Interviewer: A lone tryptophan sits on a strand in the binding site of our target, a bacterial DUF1795 domain-containing protein. Facing it is a helical minibinder of 80 residues.

The target sequence is: MPKFQGSGFAIEFPEQCIDASVYTFAFPAMGNDSPYMTIRVEKRSEAPDLKALVNQEMEALSDKVEAFQLISQAVGKRSGADGIMSICEWGEGPARVRQKLLLMLQCGETVHLYKLSAISLAANQVATDPLFDQLFRSFTPNAIQLP

The starting binder is: GEEGDKRADAIAEGIYQAMEAEHQERLAKYKAIQEKNKGNMSKEARENLQKAMIVEHLIHAGNVADHVDNTLFMKELRKQ

Computed backbone of the complex, before any changes:
Amino acid sequence: MPKFQGSGFAIEFPEQCIDASVYTFAFPAMGNDSPYMTIRVEKRSEAPDLKALVNQEMEALSDKVEAFQLISQAVGKRSGADGIMSICEWGEGPARVRQKLLLMLQCGETVHLYKLSAISLAANQVATDPLFDQLFRSFTPNAIQLP
Amino acid sequence: GEEGDKRADAIAEGIYQAMEAEHQERLAKYKAIQEKNKGNMSKEARENLQKAMIVEHLIHAGNVADHVDNTLFMKELRKQ
Repeated sequence: MPKFQGSGFAIEFPEQCIDASVYTFAFPAMGNDSPYMTIRVEKRSEAPDLKALVNQEMEALSDKVEAFQLISQAVGKRSGADGIMSICEWGEGPARVRQKLLLMLQCGETVHLYKLSAISLAANQVATDPLFDQLFRSFTPNAIQLP
Repeated sequence: GEEGDKRADAIAEGIYQAMEAEHQERLAKYKAIQEKNKGNMSKEARENLQKAMIVEHLIHAGNVADHVDNTLFMKELRKQ
């Protein structure tokens, strides 16, 4: 990775360096809620099985949290990339958390796995589902963004 | 290898336990405030404290989810 262009900086990394960036976007507070989204892009040497990856994520999470519940999973395609959207919740009472996790796989010259995680209070679902779903609909893998 | 994976798993577990301990420490501080001021708090102060505890749980829940993701990512990097 010879040159990395960030927001307001540039740096030259040795070629063996691996980009492990995670982008985090926080929303203004919504009552007791502080919704946020993270985006991770993973370069893979081979195309993984998305269903298996999702199951691995859910199992690992369920081992760490209380009252875990998988609410739904939906398979689809977004901008030419195969994807799986998982909705899960965990915890109890007014602090119960809802996560919408989107895994997308783009297989071109290289394989890219996108992980988008949107987290908010389960009690705030009526407000946060439309917010997050609009963001997910707008997400475009392999988009070229010019100034 | 298997020994490298066991060490990485132990480090990830240690990080998680530290996160849990910090979470419980912050909750204990909020609960102490509730106990110390029981019966002497305005409705607004009680509601703000309840909100702070909900926010603490939300932040911790997010940190746990992020830690799980990072743990799985680092395991994948070791395969490359």

How do they meet?

Designer: The binder's second helix lies across that tryptophan, Trp90, and runs from the target's loop at Asn32 to its Arg40 and Arg44. The first helix reaches Lys64 on a target helix. These structures and all effects on binding are computed, so take them as plausible guesses rather than measurements.

Interviewer: What happens with Ala65Leu, Asp66Glu and Leu72Asp, all in the binder's second helix?

Designer: That variant is predicted to be deleterious. Leu65 extends alanine's contact with target Trp90 to Leu61, Gln99 and Ile119, while Glu66 finds no steady partner. Position 72 stops packing against target Gln56 and Glu57 and puts a negative charge beside that glutamate. Repulsion may outweigh the new packing, though the edits aren't separated. The starting design remains the current lead.

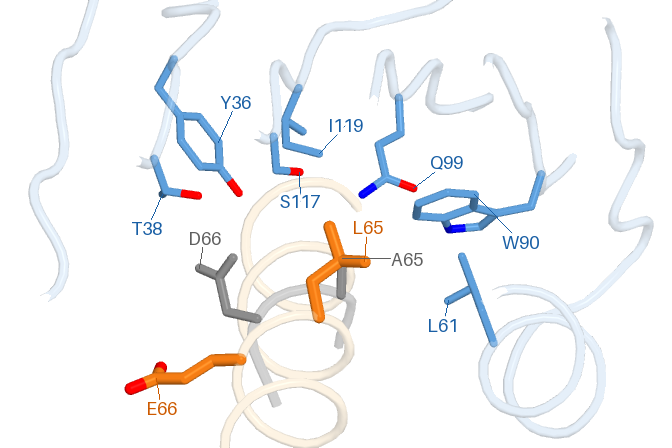
Ala65Leu and Asp66Glu near target Tyr36, Leu61, Trp90 and Ile119, with old side chains gray, new ones orange and target residues blue. Only one of the repeated predictions is pictured each time, with dashes for its possible hydrogen bonds; only those that persist from model to model count as bonds in the text.

Interviewer: And Ala65Ile alone?

Designer: It is predicted to be beneficial, and becomes the current lead. Isoleucine keeps the contact with target Trp90 and adds Ile119. Its branched, nonpolar side chain probably fills space that alanine leaves empty. Nearby, binder Val64 and Val68 settle against target Lys64, which loses its salt bridge to binder Glu13.

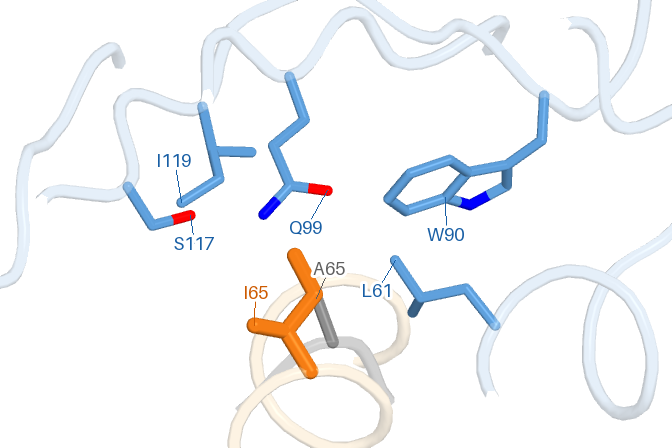
Ala65Ile among target Leu61, Trp90, Gln99, Ser117 and Ile119.

Interviewer: What about Gly1Ser at the binder's tip, with His57Lys and Leu58Phe in the second helix?

Designer: Together they are predicted to be beneficial, and all three carry forward. Ser1 has no steady target contact, and Lys57 rests on target Ala95 as histidine does. Phe58 keeps target Asp33 and Leu121, gives up Ser34, and gains Tyr36, Ile119 and Ser120. A broad ring covering this largely nonpolar patch is the likeliest explanation, but this variant doesn't isolate it.

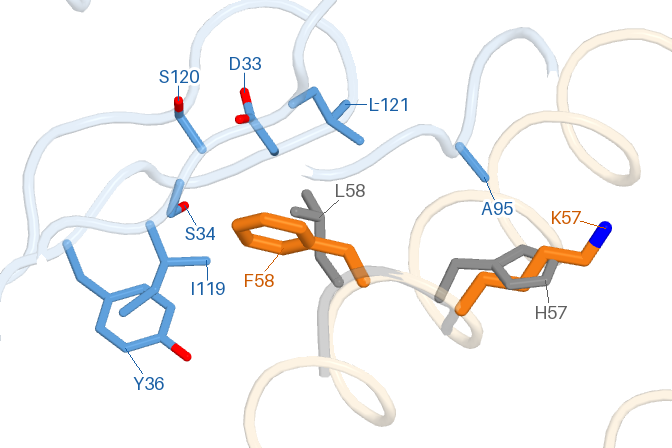
Leu58Phe and His57Lys with target Asp33, Tyr36, Ala95, Ile119 and Leu121.

Interviewer: How does Asn40Lys fare, in the binder's loop?

Designer: The edit is predicted to be neutral. Neither side chain holds a contact with the target, so the added charge seems to have nothing to act on. The current lead stands.

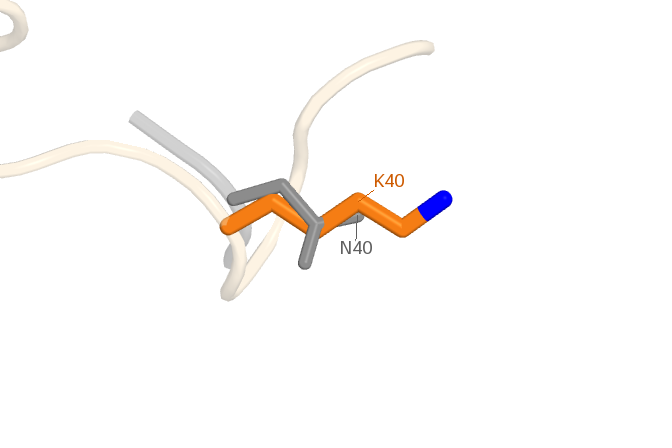
Asn40Lys, with no target residue close enough to draw.

Interviewer: Take Tyr16Glu in the first helix, plus Ala61Met and Ile65Tyr in the second.

Designer: This combination is predicted to be deleterious, and is dropped. Glu16 trades tyrosine's hydrogen bond to the backbone of target Lys64 for a salt bridge with that residue. Met61 adds a backbone hydrogen bond to target Trp90, and Tyr65 packs more widely and bonds to target Glu57. Those gains don't explain the result. Perhaps two larger side chains crowd the space around the tryptophan.

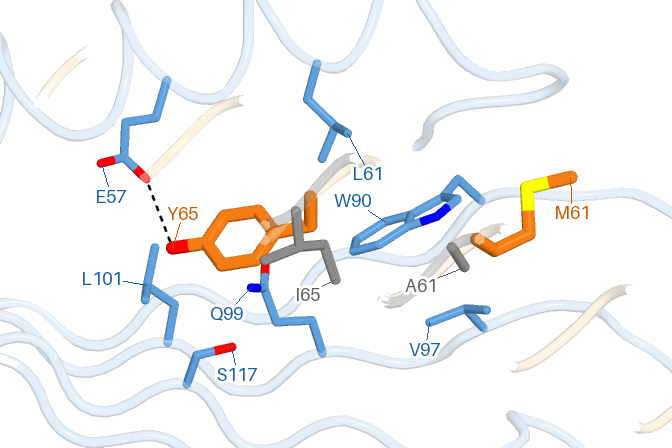
Ile65Tyr and Ala61Met beside target Glu57, Leu61, Trp90 and Val97.

Interviewer: What do Val55Met, Val64Ala and Phe73Val do along the second helix?

Designer: They are predicted to be deleterious, so the current lead stays. Met55 gains packing on target Asn32, but Ala64 only grazes target Lys64. Valine at 73 gives up the ring's packing across target Ala20, Arg40 and Glu42. The two shortened side chains plausibly lose more than the methionine recovers.

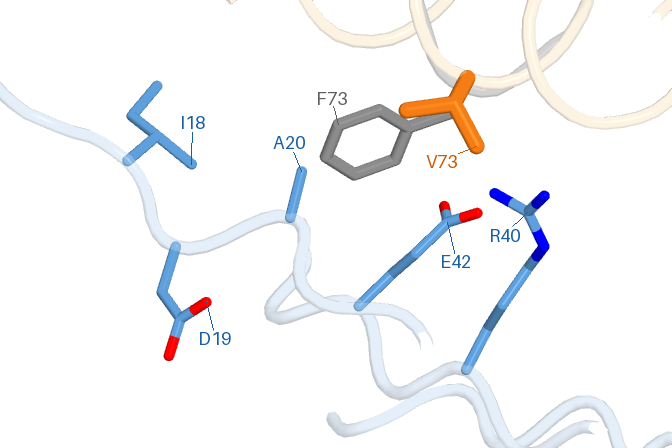
Phe73Val near target Ile18, Ala20, Arg40 and Glu42.

Interviewer: And Lys51Leu, Phe58Leu and Leu72Phe, in the same helix?

Designer: The set is predicted to be deleterious, and isn't kept. Leu51 still meets target Asn32, and Phe72 adds target Ala60. Leu58 picks up target Val97 but lets go of Tyr36, Ile119 and Ser120. That fits a preference for a ring at 58, though the other edits may contribute.

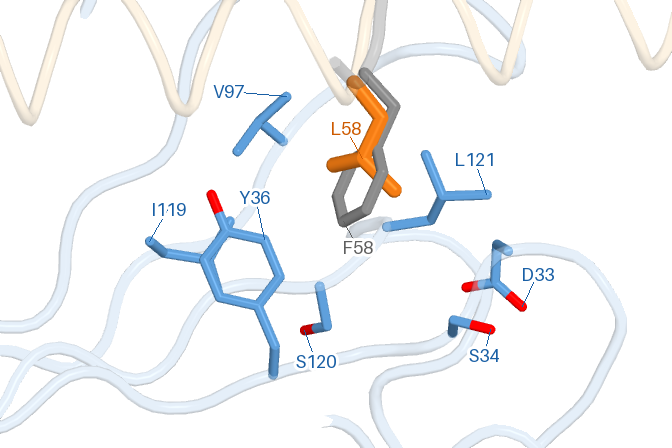
Phe58Leu among target Asp33, Tyr36, Val97, Ile119 and Leu121.

Interviewer: What does Tyr16Phe do by itself?

Designer: It is predicted to be neutral. Removing the hydroxyl removes the hydrogen bond to the backbone of target Lys64, but the ring still lies against that lysine. The bond apparently adds little, perhaps because water can replace it. The current lead is unchanged.

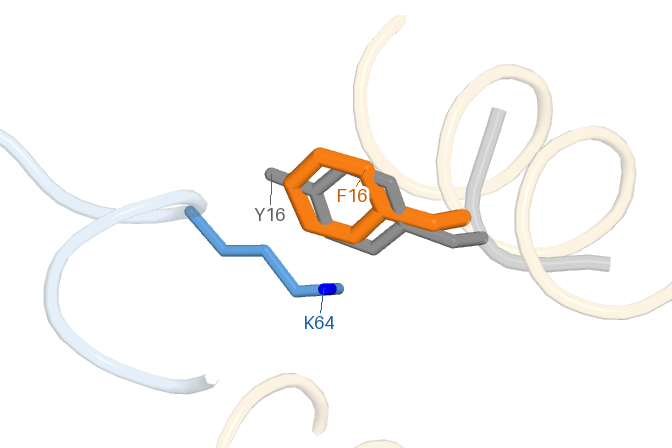
Tyr16Phe beside target Lys64.

Interviewer: How about Ala61Gly and Asn70Ser in the second helix, with Gln80Asp at the binder's end?

Designer: These are predicted to be deleterious, and are set aside. Gly61 lacks the methyl group that sits on target Trp90 and Val97, and Ser70 loses asparagine's hydrogen bond to target Arg40. Asp80 loses only a faint touch on target Lys43. Either of the first two losses could matter, as could glycine's tendency to loosen a helix.

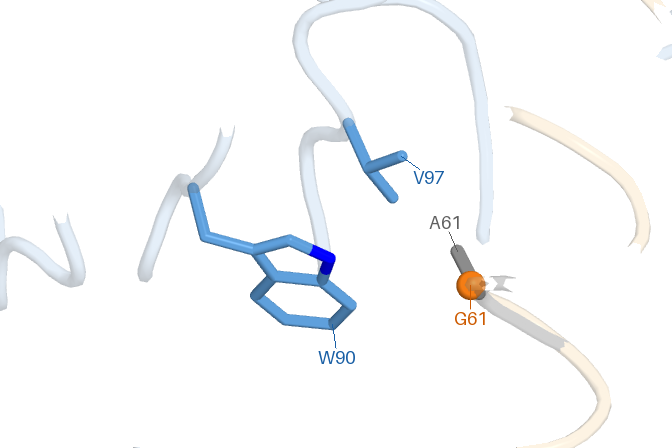
Ala61Gly next to target Trp90 and Val97.

Interviewer: What comes of His67Arg with Asn70Glu, also in the second helix?

Designer: The pair is predicted to be neutral, leaving the current lead in place. His67 only brushes target Lys64, and neither new side chain has a steady partner. The hydrogen bond from position 70 to target Arg40 disappears, while binder Asp66 forms a salt bridge with that arginine, which may compensate.

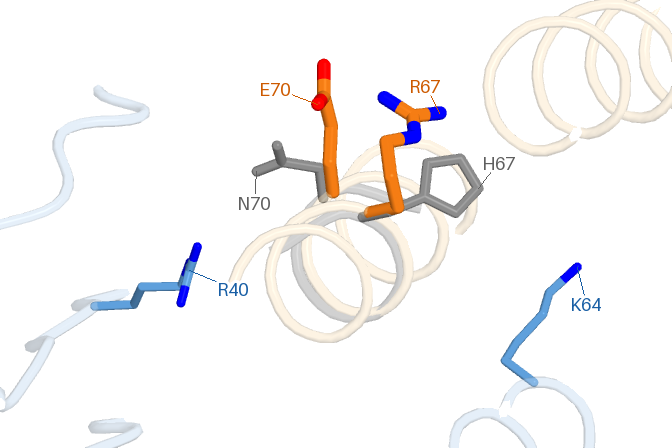
Asn70Glu and His67Arg with target Arg40 and Lys64.

Interviewer: And Asn70Val with Leu72Tyr?

Designer: That pairing is predicted to be deleterious, and is dropped. Again binder Asp66 pairs with target Arg40 as position 70 loses its bond. Tyr72 keeps leucine's partners, adds target Ala60 and bonds to the backbone of target Gln56. The contacts give no clear cause. The ring might fit awkwardly, or valine might suit the helix poorly.

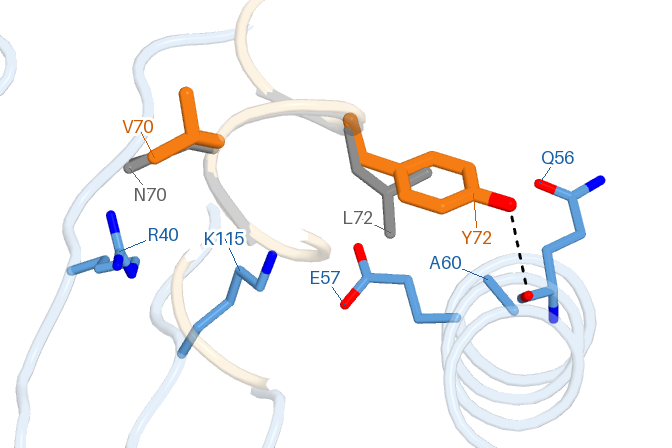
Leu72Tyr and Asn70Val near target Arg40, Gln56, Glu57 and Ala60.

Interviewer: What about Ala18Gly, in the first helix?

Designer: It is predicted to be neutral, and isn't adopted. Neither residue makes a lasting target contact, so removing this methyl group appears to cost the interface nothing.

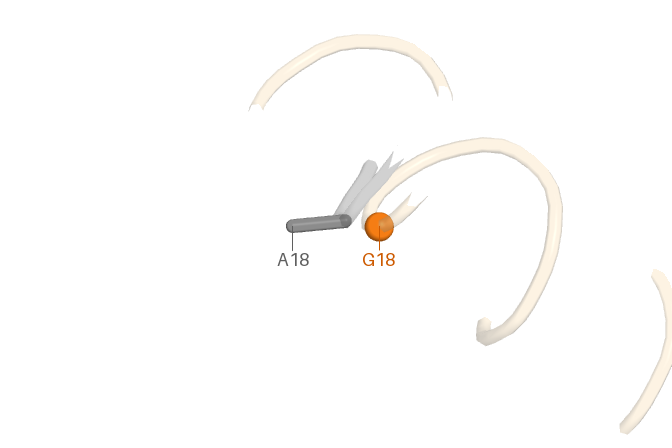
Ala18Gly, with no target residue within drawing range.

Interviewer: Suppose Lys57His restores the starting residue there.

Designer: The reversal is predicted to be neutral, so lysine stays. Both side chains lean on target Ala95. This suggests that the earlier gain from three edits owes little to Lys57, and it strengthens the case for Phe58.

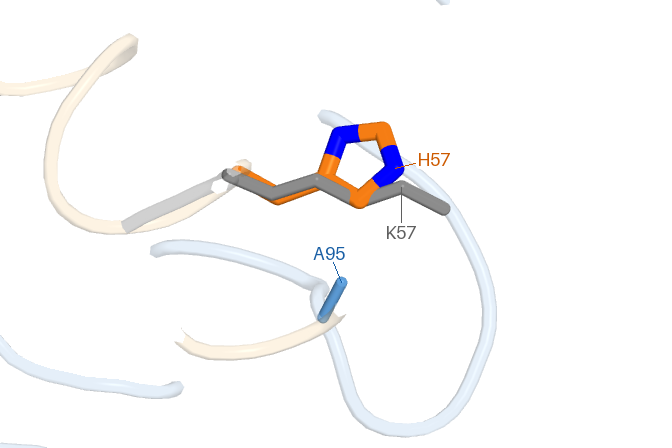
Lys57His beside target Ala95.

Interviewer: How do Lys51Arg, Lys57Ile and Leu72Asp fare?

Designer: They are predicted to be strongly deleterious, and none is kept. Arg51 nearly loses target Asn32, while Ile57 retains target Ala95. Asp72 again replaces packing with a negative charge near target Glu57. Both variants containing that aspartate do worse, which makes it the main suspect, although it comes with other edits each time.

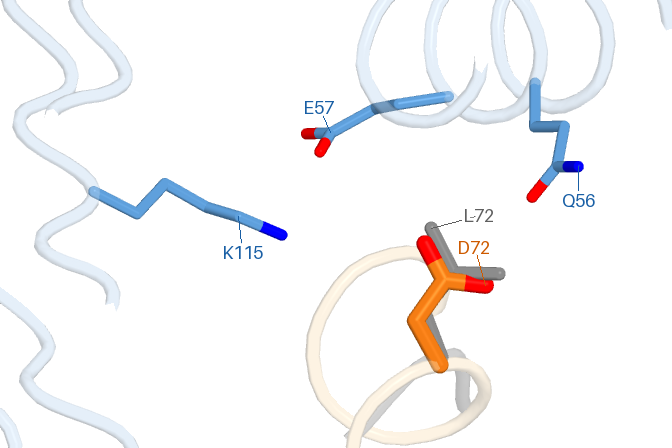
Leu72Asp near target Gln56, Glu57 and Lys115.

Interviewer: What happens when Tyr16Phe comes with Asn63Arg, in the second helix?

Designer: This variant is predicted to be beneficial, and becomes the current lead. Phe16 lies on target Lys64 without the hydrogen bond, and binder Asp66 gains a salt bridge to target Arg40. Since Tyr16Phe alone is neutral, the difference points to Arg63, at least alongside Phe16. Yet position 63 has no steady target contact before or after, and that salt bridge also appears in neutral and deleterious variants. The contacts leave the gain unexplained, though arginine does favor helices more than asparagine does.

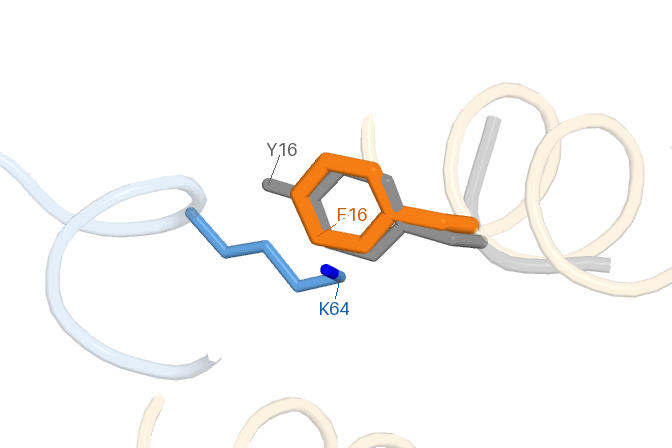
Tyr16Phe next to target Lys64.

Interviewer: And Phe16Tyr with Gly62Glu, in the second helix?

Designer: The two are predicted to be deleterious, so the current lead holds. Tyr16 regains its bond to the backbone of target Lys64. Glu62 presses against target Tyr36, which glycine scarcely reaches, and binder Ile54 loses target Leu121. A bulky, charged group may be unwelcome where the helix passes so close, although that edit isn't isolated.

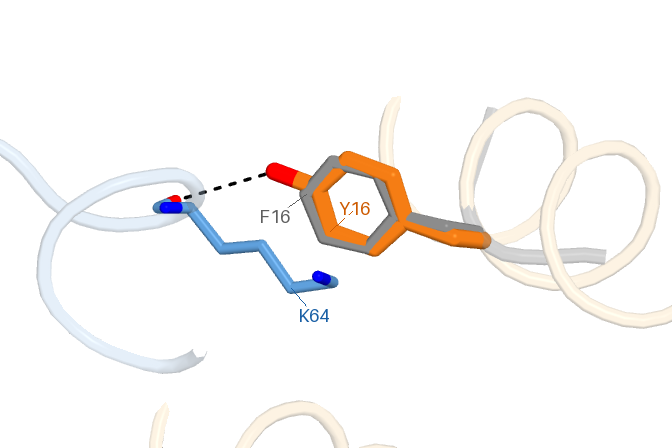
Phe16Tyr beside target Lys64.

Interviewer: What does Phe58Asn do?

Designer: On its own, it is predicted to be strongly deleterious. Asparagine makes a hydrogen bond to target Asp33 and still touches Leu121, but the packing on target Tyr36, Ile119 and Ser120 is gone. A small polar group apparently cannot replace the surface that the ring buries. Phenylalanine stays.

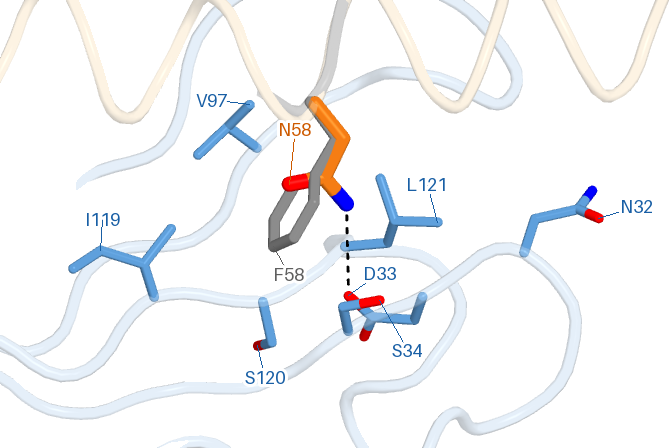
Phe58Asn among target Asp33, Ile119, Ser120 and Leu121.

Interviewer: And Leu72Pro?

Designer: It is predicted to be deleterious, and leucine stays. Proline loses the packing on target Gln56 and Glu57. Target Arg40 also loses its salt bridge with binder Asp66 and its packing with binder Asp69. Proline cannot donate a backbone hydrogen bond, so a distorted helix may add to the cost.

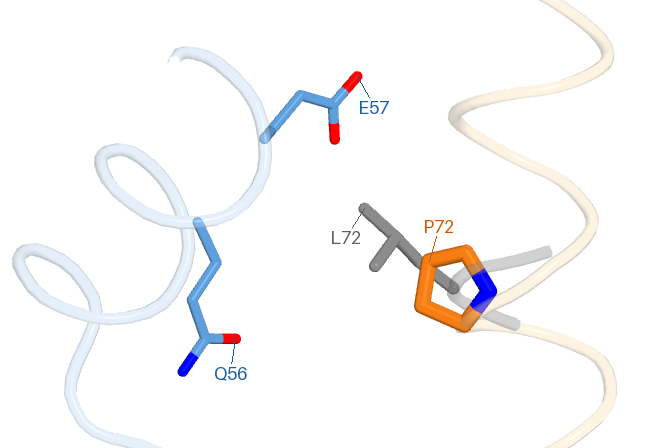
Leu72Pro near target Gln56 and Glu57.

Interviewer: Which design comes out best overall?

Designer: The one carrying Gly1Ser, Tyr16Phe, His57Lys, Leu58Phe, Asn63Arg and Ala65Ile. Together these are predicted to be strongly beneficial relative to the start, and the interface is modelled with confidence.

Its sequence is: SEEGDKRADAIAEGIFQAMEAEHQERLAKYKAIQEKNKGNMSKEARENLQKAMIVEKFIHAGRVIDHVDNTLFMKELRKQ

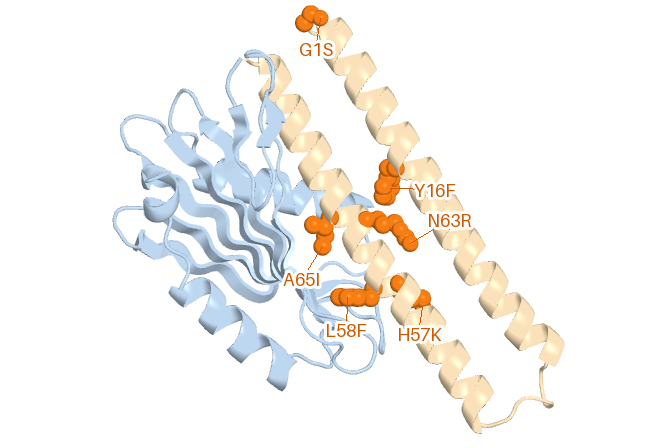
The whole final complex, with the target pale blue, the binder pale orange and side chains that differ from the start as orange spheres.

Interviewer: So what does this target want from a binder?

Designer: The predictions favor a helix with well-fitted nonpolar side chains. The clearest cases are phenylalanine at 58, over target Tyr36, Ile119 and Leu121, and isoleucine at 65, against target Trp90 and Ile119. They also favor leucine at 72, along target Gln56 and Glu57. On weaker evidence from combined edits, they favor alanine at 61, glycine at 62 and a ring at 73.

Around that core, either phenylalanine or tyrosine at 16 can cover target Lys64. Binder Asp66, Asp69 and Glu76 supply acidic partners for the target's basic patch of Arg40, Lys115 and Arg44, though no variant isolates their worth.

The predictions argue against a small polar residue at 58 and proline at 72, and probably against an acid at 72 or extra bulk at 61 and 62. Added contacts and hydrogen bonds do not reliably improve predicted binding, so the size and chemistry of each side chain should match the patch it faces.